Target, an RNA-binding protein from a Deltaproteobacteria bacterium (possibly one domain of it): MCQSTVYLRKEDGTQEEVLAEVASIIPEGGKLRLISLFGEEKVIDAQIEEIDLLEHKIMVRPLR

Starting antibody Fv: VH: QVQLVESGGGVVRPGRSLRLSCAASGFTFSKFSMNWVRQAPGKGLEWVAYIRKDGSDKYYRDSVKGRFTISRDDSKNTLYLQMNSLRTEDTAVYYCARANLVDVGLFFIYFAMDVWGLGTTVTVSS VL: DIVMTQSPLSLSVTPGEPASISCRSSQSLVPTPAFNLLDWYLQKPGHSPQLLIYLASRRFSGVPDRFSGSGSGTEYTLKISRVEAEDVGVYYCMQNLLFPLTFGQGTKLEIK

Computed backbone of the complex, before any changes:
């Protein structure tokens, strides 16, 4: 099973990879805690915009 | 079983301080983020504060920022709310609530307040 | 802050009849329907609140199947297919998208 990659949609419409092989996403009042399959953790000020399971892609957008 | 019990409420004059405690039992307290939610007499629920399970993040409603401090002592299985400079508007029943895992999809982990304490009453009056 | 508006604020229902409670948010509670960060709570008279529905439509453990939630974006509904006496209390929606977490004003359900 391929794990999804979280991308940040920038204001110019481009996408930036935030964390690959994400095992967990934990929403927390406007922040997202991302935990990879390898235990890497990132906390970002973003909201989930879209989850595309077919493409294994999760789009997030900045809170500002 | 799984239980949260608040204490430390009372009647105080404006400008005074109180410290609320929430004793947890029946679960591994250190694995859960926690909330304080209050309810003024005859009114609805109002979220007050949040603390992450590892204590790394704390958040407050604007009306209590700078006056209230949420904290936790995992060795005592206890959540705290230090309330300074109390105002009459702070009069309420205060509940602590556990953020528990309620959904595990493929990778999505969602937490909701599944266990609430019994409440402790704070009355701020002249 | 996200404002949550419930309607009606009070509801009187004959036992066995359906009930419907609406909750509107001042902004979308996520872009996709599968992840609407909207929870429903019930506070029975003299008790602490209890979780009923999470993620707009998912029943919490032990909640009877006569309770159902639906909606997306800014509009959400809690339905009780056949109201029972034990369902009396105040129902609150709450958005769990952004701090500060915010509740609707509450809907008091009474038996007629």
């Amino acid at each position: 099973m391929c794990q999804s990659t979280v991308y940040l949609r920038k204001e110019d419409g481009t996408q930036e990879e935030v964390l690959a092989e994400v095992a967990s996403i934990i929403p927390e009042g406007g922040k997202l805690r991302l935990i990879s399959l390898f235990g890497e953790e990132k906390v970002i000020d973003a909201q989930i915009e879209e989850i595309d399971l077919l493409e294994h892609k999760i789009m997030v957008r900045p809170l500002r | 079983q799984v239980q949260l019990v608040e204490s430390g409420g009372g009647v105080v004059r404006p400008g005074r301080s109180l410290r609320l405690s929430c004793a947890a039992s029946g679960f591994t307290f250190s694995k859960f983020s926690m909330n304080w939610v209050r309810q003024a007499p005859g009114k609805g629920l109002e979220w007050v504060a949040y603390i992450r399970k590892d204590g790394s993040d704390k958040y407050y409603r604007d009306s209590v920022k700078g006056r209230f401090t949420i904290s936790r002592d995992d060795s005592k299985n206890t959540l705290y709310l230090q309330m300074n400079s109390l105002r009459t508007e702070d009069t309420a029943v205060y509940y602590c609530a556990r953020a528990n895992l309620v959904d595990v999809g493929l990778f999505f982990i969602y937490f909701a307040m599944d266990v609430w304490g019994l409440g402790t009453t704070v009355t701020v009056s002249s | 802050d996200i404002v949550m508006t419930q309607s009606p604020l009070s509801l009187s229902v004959t036992p066995g009849e359906p009930a419907s409670i609406s909750c509107r948010s001042s902004q979308s509670l996520v872009p996709t329907p599968a992840f609407n960060l909207l929870d429903w709570y019930l506070q029975k008279p003299g008790h602490s609140p209890q979780l009923l529905i999470y993620l707009a439509s998912r029943r919490f453990s032990g909640v009877p199947d006569r309770f159902s939630g639906s909606g997306s974006g800014t509009e959400y509904t809690l339905k009780i297919s056949r109201v029972e006496a034990e369902d009396v209390g105040v129902y609150y929606c709450m958005q769990n998208l952004l701090f500060p977490l915010t509740f609707g004003q509450g809907t008091k359900l009474e038996i007629k």

The site lay mainly on the target's strands, running from A23 to R33 through the G29–G30 loop, with I48, L53 and I58 nearby. CDR-H3 paired with the backbone of I25, CDR-H2 faced E28 and R33, and CDR-L3 met the glycine loop.

Antibody residues are marked HC (heavy chain) or LC (light chain) and numbered sequentially along each chain; unmarked residues belong to the target. Each round began from the parent, the best design so far. All structures and changes in binding were computed, not measured.

## Round 1: HC D57F/F107E

HC D57 formed a salt bridge with R33, close to E28. HC F107 packed against S4, A23, I25, L53 and I58 and shared a backbone hydrogen bond with I25. Replacing both lowered predicted affinity, and no reliable pose emerged. Losing the salt bridge and putting a charge among hydrophobic residues were both plausible costs.

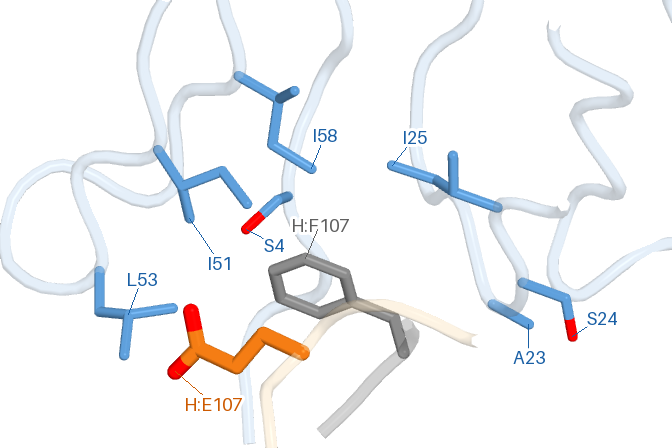
HC F107E overlaid on the parent's pose near I25, L53 and I58, with the old side chain gray, the new one orange and target residues blue. These views use one predicted model apiece and draw its polar contacts as dashes; only those that persist from model to model count as bonds in the text.

## Round 2: HC R52Y

HC R52 formed a salt bridge with E28 but lay against the like-charged R33. With tyrosine, binding rose in the model, and the variant became the parent. HC Y52 packed against R33 and E41 and hydrogen-bonded to E41. A neutral ring probably preserved the packing while relieving repulsion.

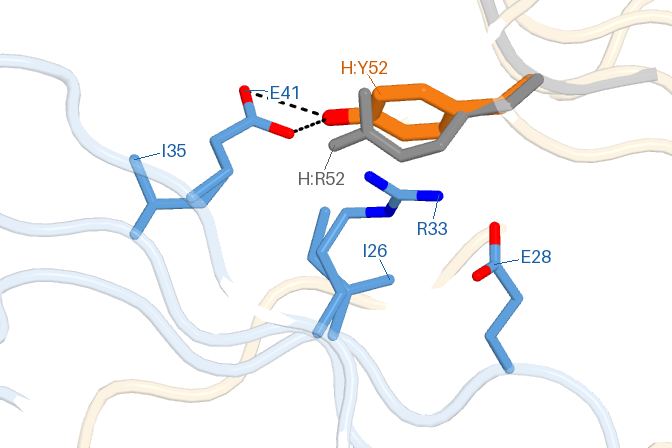
HC R52Y near E28, R33 and E41, with the old binder overlaid on the new pose.

## Round 3: HC Y59L

HC Y59 only grazed E28, K31 and V43. The leucine variant was predicted to bind far less avidly than the parent and could not be placed with confidence. Such light contacts did not explain so large a loss.

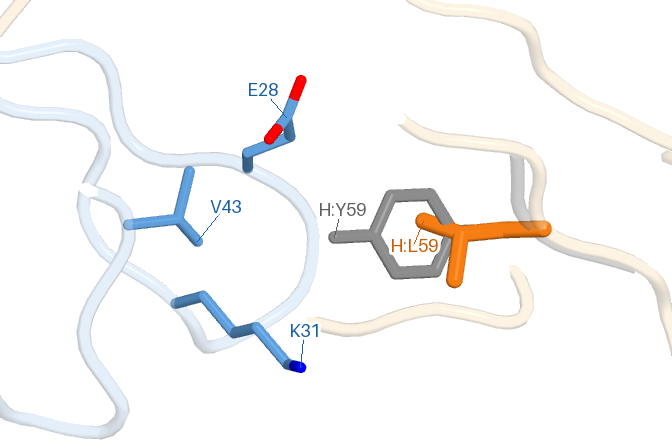
HC Y59L overlaid on the parent's pose near E28, K31 and V43.

## Round 4: LC L98M

LC L98 brushed G29 and G30. The computed verdict on methionine was that it destabilized binding. It brushed the same glycines, so the contacts offered no explanation.

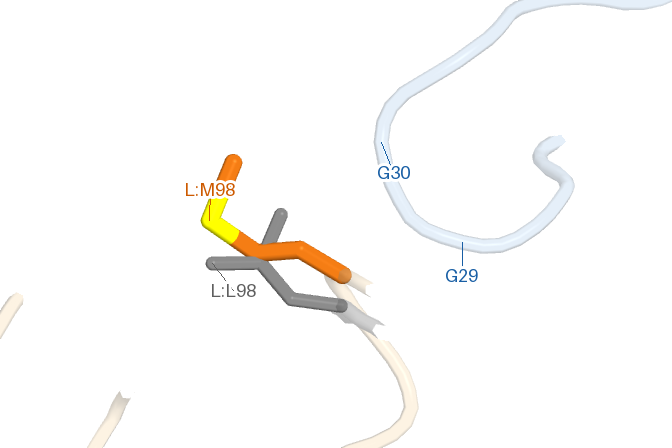
LC L98M beside G29 and G30.

## Round 5: HC I109E/LC L97Y

HC I109 rested on I26 and made a backbone hydrogen bond with I25; LC L97 made one with G30. Together, the mutations raised predicted affinity and were carried forward.

Both backbone bonds survived. HC E109 packed against and hydrogen-bonded to S24, while HC F108 traded P27 for I51. Pairing a carboxylate with the serine hydroxyl may have helped, though neither mutation was tested alone.

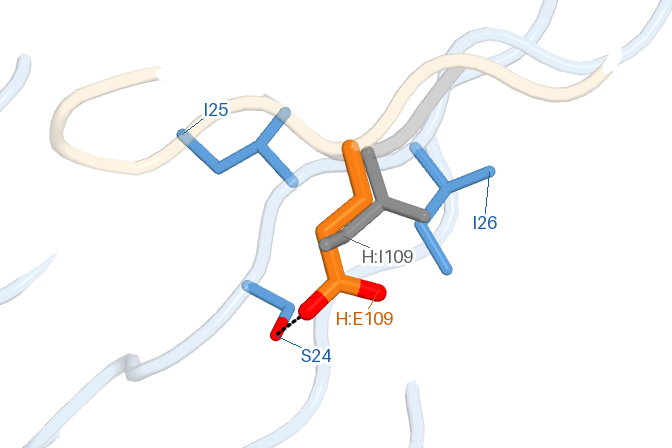
HC I109E beside S24, I25 and I26.

## Round 6: HC Y52R/V104P

HC Y52 touched R33 and hydrogen-bonded to E41, whereas HC V104 had no lasting target contact. With both replaced, modelled binding dropped sharply. HC R52 formed salt bridges with E28 and E41 but again put positive charge beside R33, and HC L106 lost contact with L53. Repulsion and a proline-constrained CDR-H3 could both have contributed.

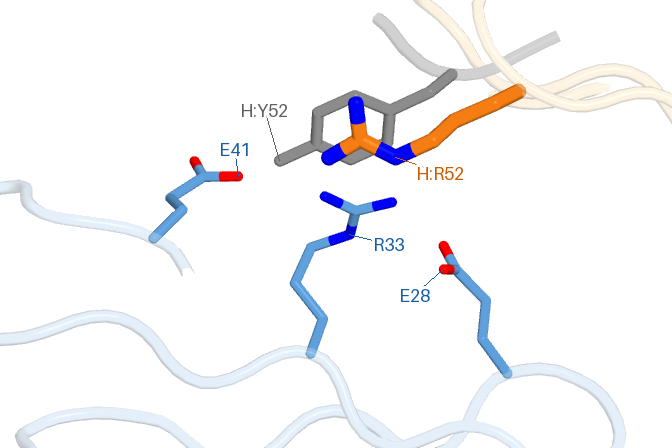
HC Y52R among E28, R33 and E41.

## Round 7: HC Y52H/D57N

HC Y52 and HC D57 held R33 through packing and a salt bridge, respectively, and the tyrosine also bonded to E41. The variant was expected to bind much less avidly than the parent. No dependable pose was found. Asparagine lacks the charge for that bridge, and the shorter histidine may have missed E41.

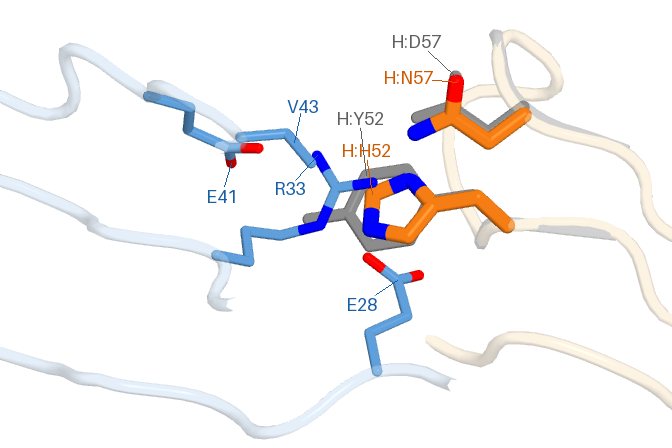
HC Y52H/D57N overlaid on the parent's pose near E28, R33 and E41.

## Round 8: HC Y52K/LC Y97S

HC Y52 contacted R33 and E41, and LC Y97 bonded to G30 through its backbone. The pair of mutations was predicted to be strongly destabilizing for binding. The pose was uncertain, but lysine may have restored the repulsion with R33; the serine's share could not be separated.

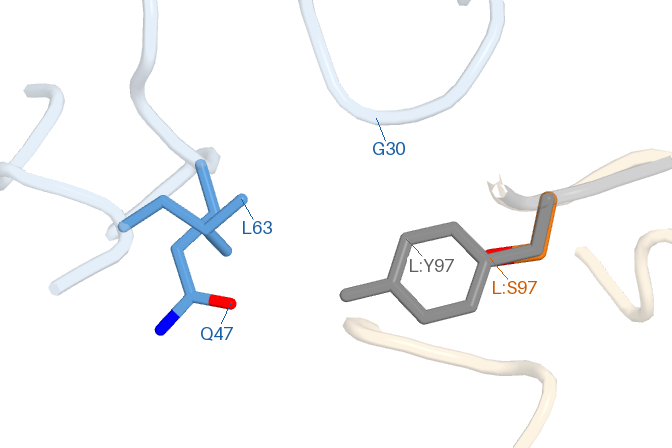
LC Y97S overlaid on the parent's pose near G30, Q47 and L63.

## Round 9: HC D57L/F107P

HC D57 paired with R33, while HC F107 lay against S4, I25, L53 and I58 and bonded to the I25 backbone. Relative to the parent, computed affinity was greatly lowered, with no trustworthy pose. Leucine cannot form a salt bridge, and proline lacks both an aromatic ring and a backbone NH, so two anchors were probably weakened at once.

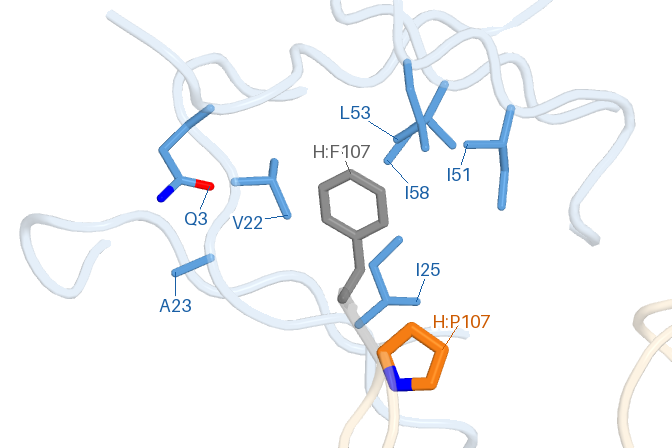
HC F107P overlaid on the parent's pose near I25, L53 and I58.

## Round 10: HC Y52D/LC F99E

HC Y52 engaged R33 and E41. LC F99 covered E28 and G29 and shared a backbone hydrogen bond with G29. When both became acidic, binding fell steeply in the model, and the pose was unresolved. The new carboxylates may have been repelled by E28 and E41.

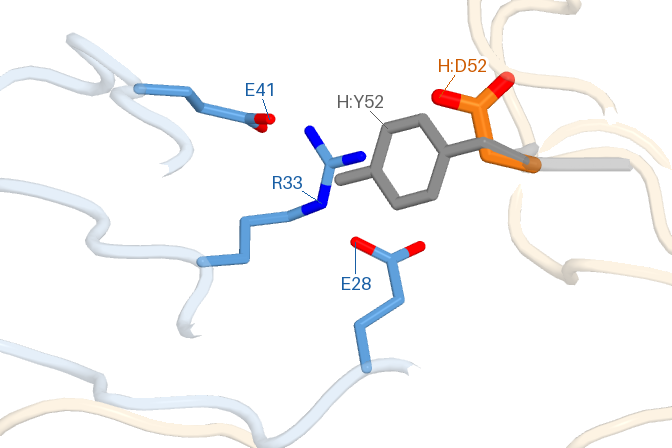
HC Y52D overlaid on the parent's pose near E28, R33 and E41.

## Round 11: HC Y52R

HC Y52, lying against R33 and bonded to E41, was this time changed alone. The arginine variant was predicted to bind less avidly than the parent. It bridged to E28 and E41 but sat close to R33, and HC Y50 lost its hydrogen bond and packing with E28. These costs apparently outweighed the salt bridges. The larger loss in round 6 suggested that HC V104P had added a penalty there.

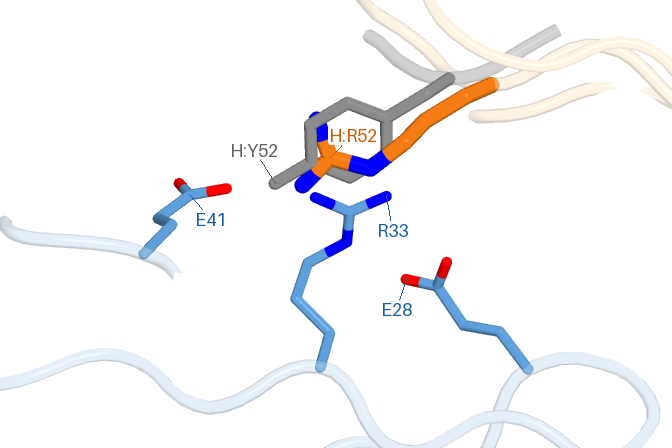
HC Y52R beside E28, R33 and E41.

## Round 12: HC D57R

HC D57 sat near E28, in a salt bridge with R33. The computed verdict on reversing its charge was a severe destabilization of binding. The antibody took a different pose, with HC R57 bridging to D45 and hydrogen-bonding to the L63 backbone. Repulsion from R33 probably disfavored the original arrangement.

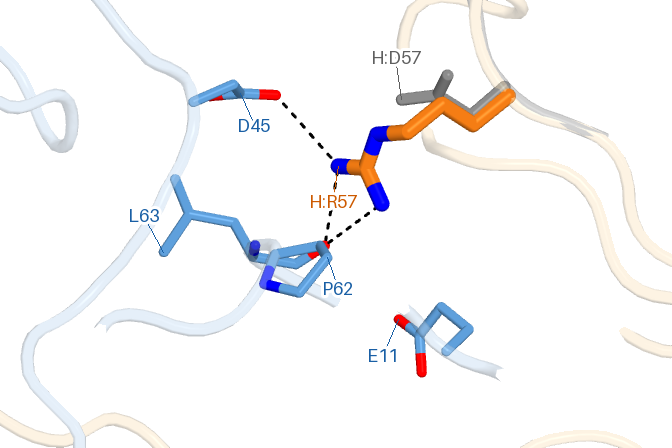
HC D57R near D45 and L63, with the old binder overlaid on the new pose.

## Round 13: HC Y110F/LC P31F

HC Y110 had no persistent target contact, and LC P31 only skimmed Q47 and I48. The two phenylalanines raised predicted affinity, making this the new parent.

HC F110 packed against P27, and LC F31 against P27, L32 and I48. Among other shifts, HC L101 reached I26 and LC T32 left I48. Fuller coverage of this nonpolar patch was the likely benefit of the pair.

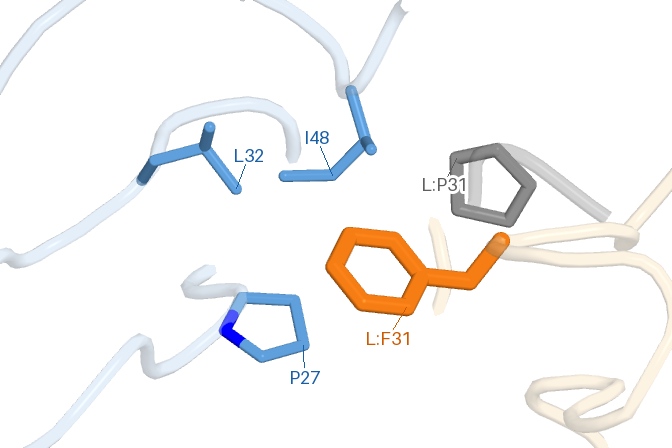
LC P31F beside P27, L32 and I48.

## Round 14: HC F110Y/LC F99Q

HC F110 rested on P27, and LC F99 on E28 and G29. With both mutated, modelled binding held steady, and the parent was retained. HC Y110 scarcely reached P27. LC Q99 kept the packing and backbone bond with G29, and HC Y59 gained a hydrogen bond to E28. Either the lost packing mattered little or new contacts offset it.

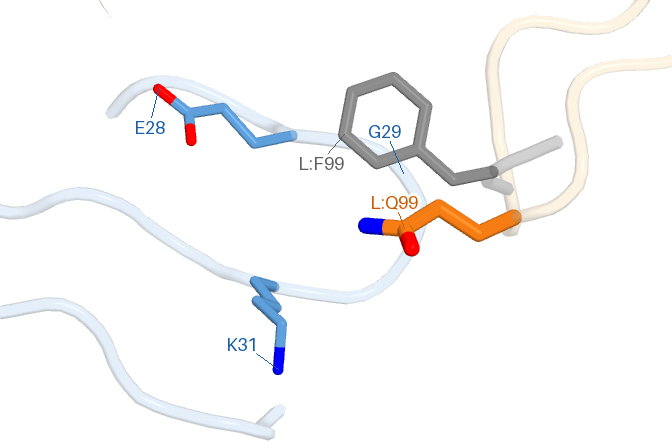
LC F99Q beside E28, G29 and K31.

## Round 15: HC F111L

HC F111 lay against I26 and E28. The leucine variant was expected to bind about as well as the parent and was not adopted. It kept only the I26 contact, suggesting that a smaller hydrophobic side chain sufficed.

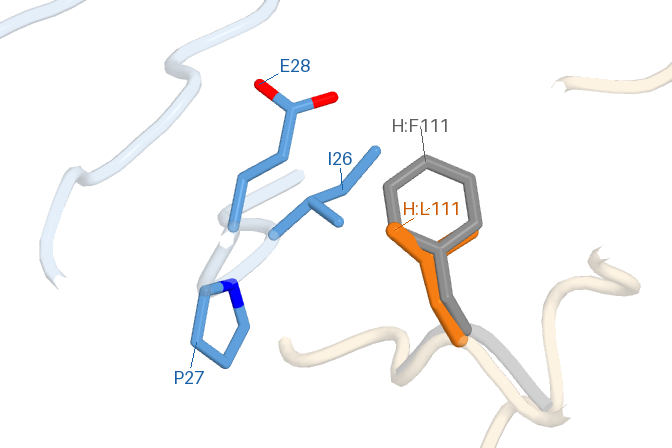
HC F111L beside I26, P27 and E28.

## Round 16: HC F108Y/LC Y97N

HC F108 sat among I25, I48 and I51, and LC Y97 bonded to the G30 backbone. The change was predicted to be neutral for binding, so the parent stayed. HC Y108 kept I25 and I48, HC F107 picked up I51, and LC N97 preserved the backbone bond. Retaining the ring and the main-chain pairing was probably enough.

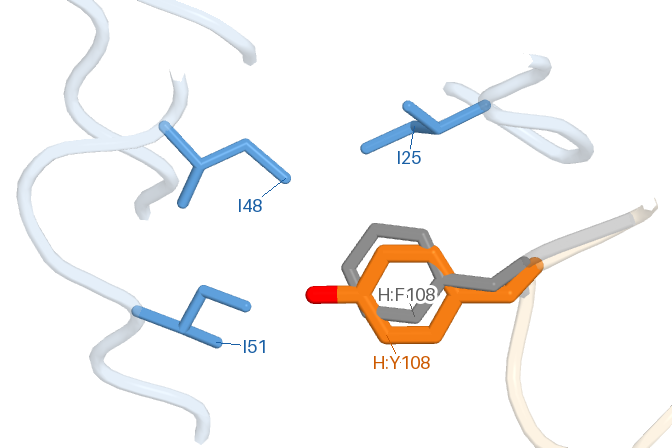
HC F108Y beside I25, I48 and I51.

## Round 17: HC L101G/LC L98Y

HC L101 packed against I26, while LC L98 lightly touched G29 and G30. These mutations lowered computed affinity relative to the parent. LC Y98 settled against G30, but HC G101 made no stable contact and HC E109 lost its hydrogen bond to S24. Glycine may have cost packing and loosened CDR-H3, although the tyrosine could also have been responsible.

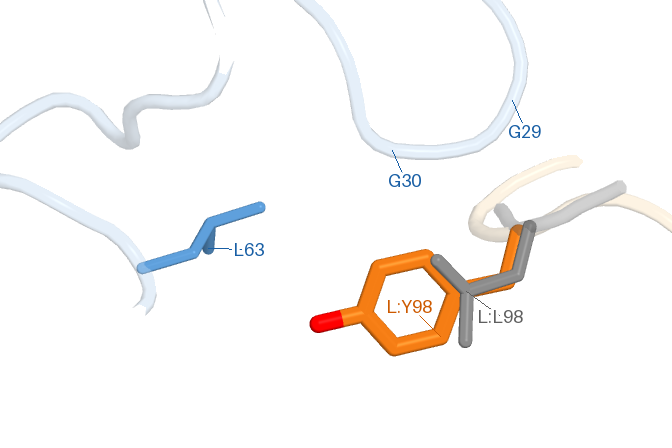
LC L98Y near G29, G30 and L63.

## Round 18: HC D103R

HC D103 made no consistent contact with the target. With arginine, binding rose in the model, and the mutation was kept. HC R103 hydrogen-bonded to S24 and the A23 backbone, while HC Y59 lost contact with K31. Arginine's length and hydrogen-bond donors probably let it reach groups that aspartate could not.

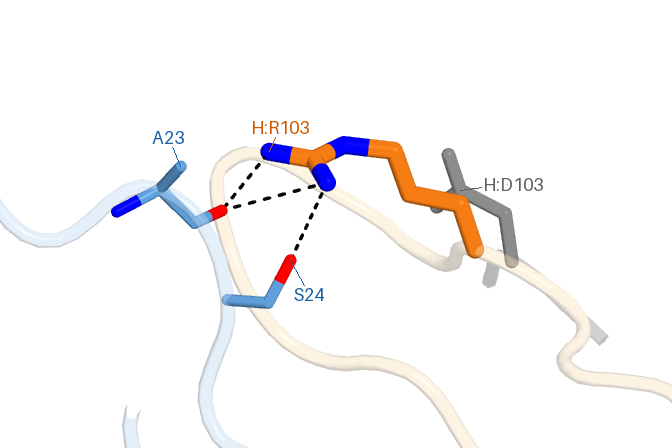
HC D103R beside A23 and S24.

## The best design and what the target favors

The round 18 variant ranked highest, with predicted binding far better than that of the start. It carried HC R52Y/D103R/I109E/Y110F and LC P31F/L97Y, and its interface was modelled with confidence.

Final sequence: VH: QVQLVESGGGVVRPGRSLRLSCAASGFTFSKFSMNWVRQAPGKGLEWVAYIYKDGSDKYYRDSVKGRFTISRDDSKNTLYLQMNSLRTEDTAVYYCARANLVRVGLFFEFFAMDVWGLGTTVTVSS VL: DIVMTQSPLSLSVTPGEPASISCRSSQSLVFTPAFNLLDWYLQKPGHSPQLLIYLASRRFSGVPDRFSGSGSGTEYTLKISRVEAEDVGVYYCMQNYLFPLTFGQGTKLEIK

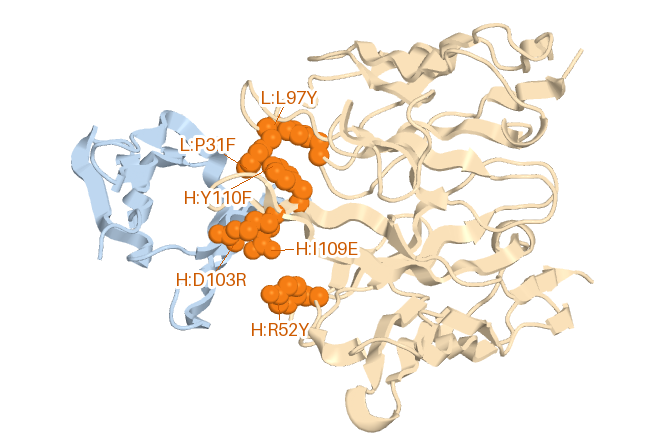
The whole final complex, with the target pale blue, the binder pale orange and side chains that differ from the start as orange spheres.

The predictions favored backbone pairing surrounded by hydrophobic packing. HC F107 and HC E109 bonded to the I25 backbone, LC Y97 to G30 and LC F99 to G29. Rings at HC 107 and HC 108 covered I25, I48, I51, L53 and I58, and phenylalanines at HC 110 and LC 31, introduced together, extended that cover around P27. Leucine served at HC 111. Within paired mutations, tyrosine was tolerated at HC 108 and HC 110, as were neutral amides at LC 97 and LC 99.

At the polar edges, the predictions preferred tyrosine at HC 52 against R33 and E41, aspartate at HC 57 for R33, and arginine at HC 103 for A23 and S24. Glutamate at HC 109 also reached S24, as part of a favorable pair.

They argued against positive charge at HC 52 or HC 57, leucine at HC 59 and methionine at LC 98. On the weaker evidence of paired mutations, they also disfavored acids at HC 52, HC 107 or LC 99, and proline or glycine at the CDR-H3 positions tested.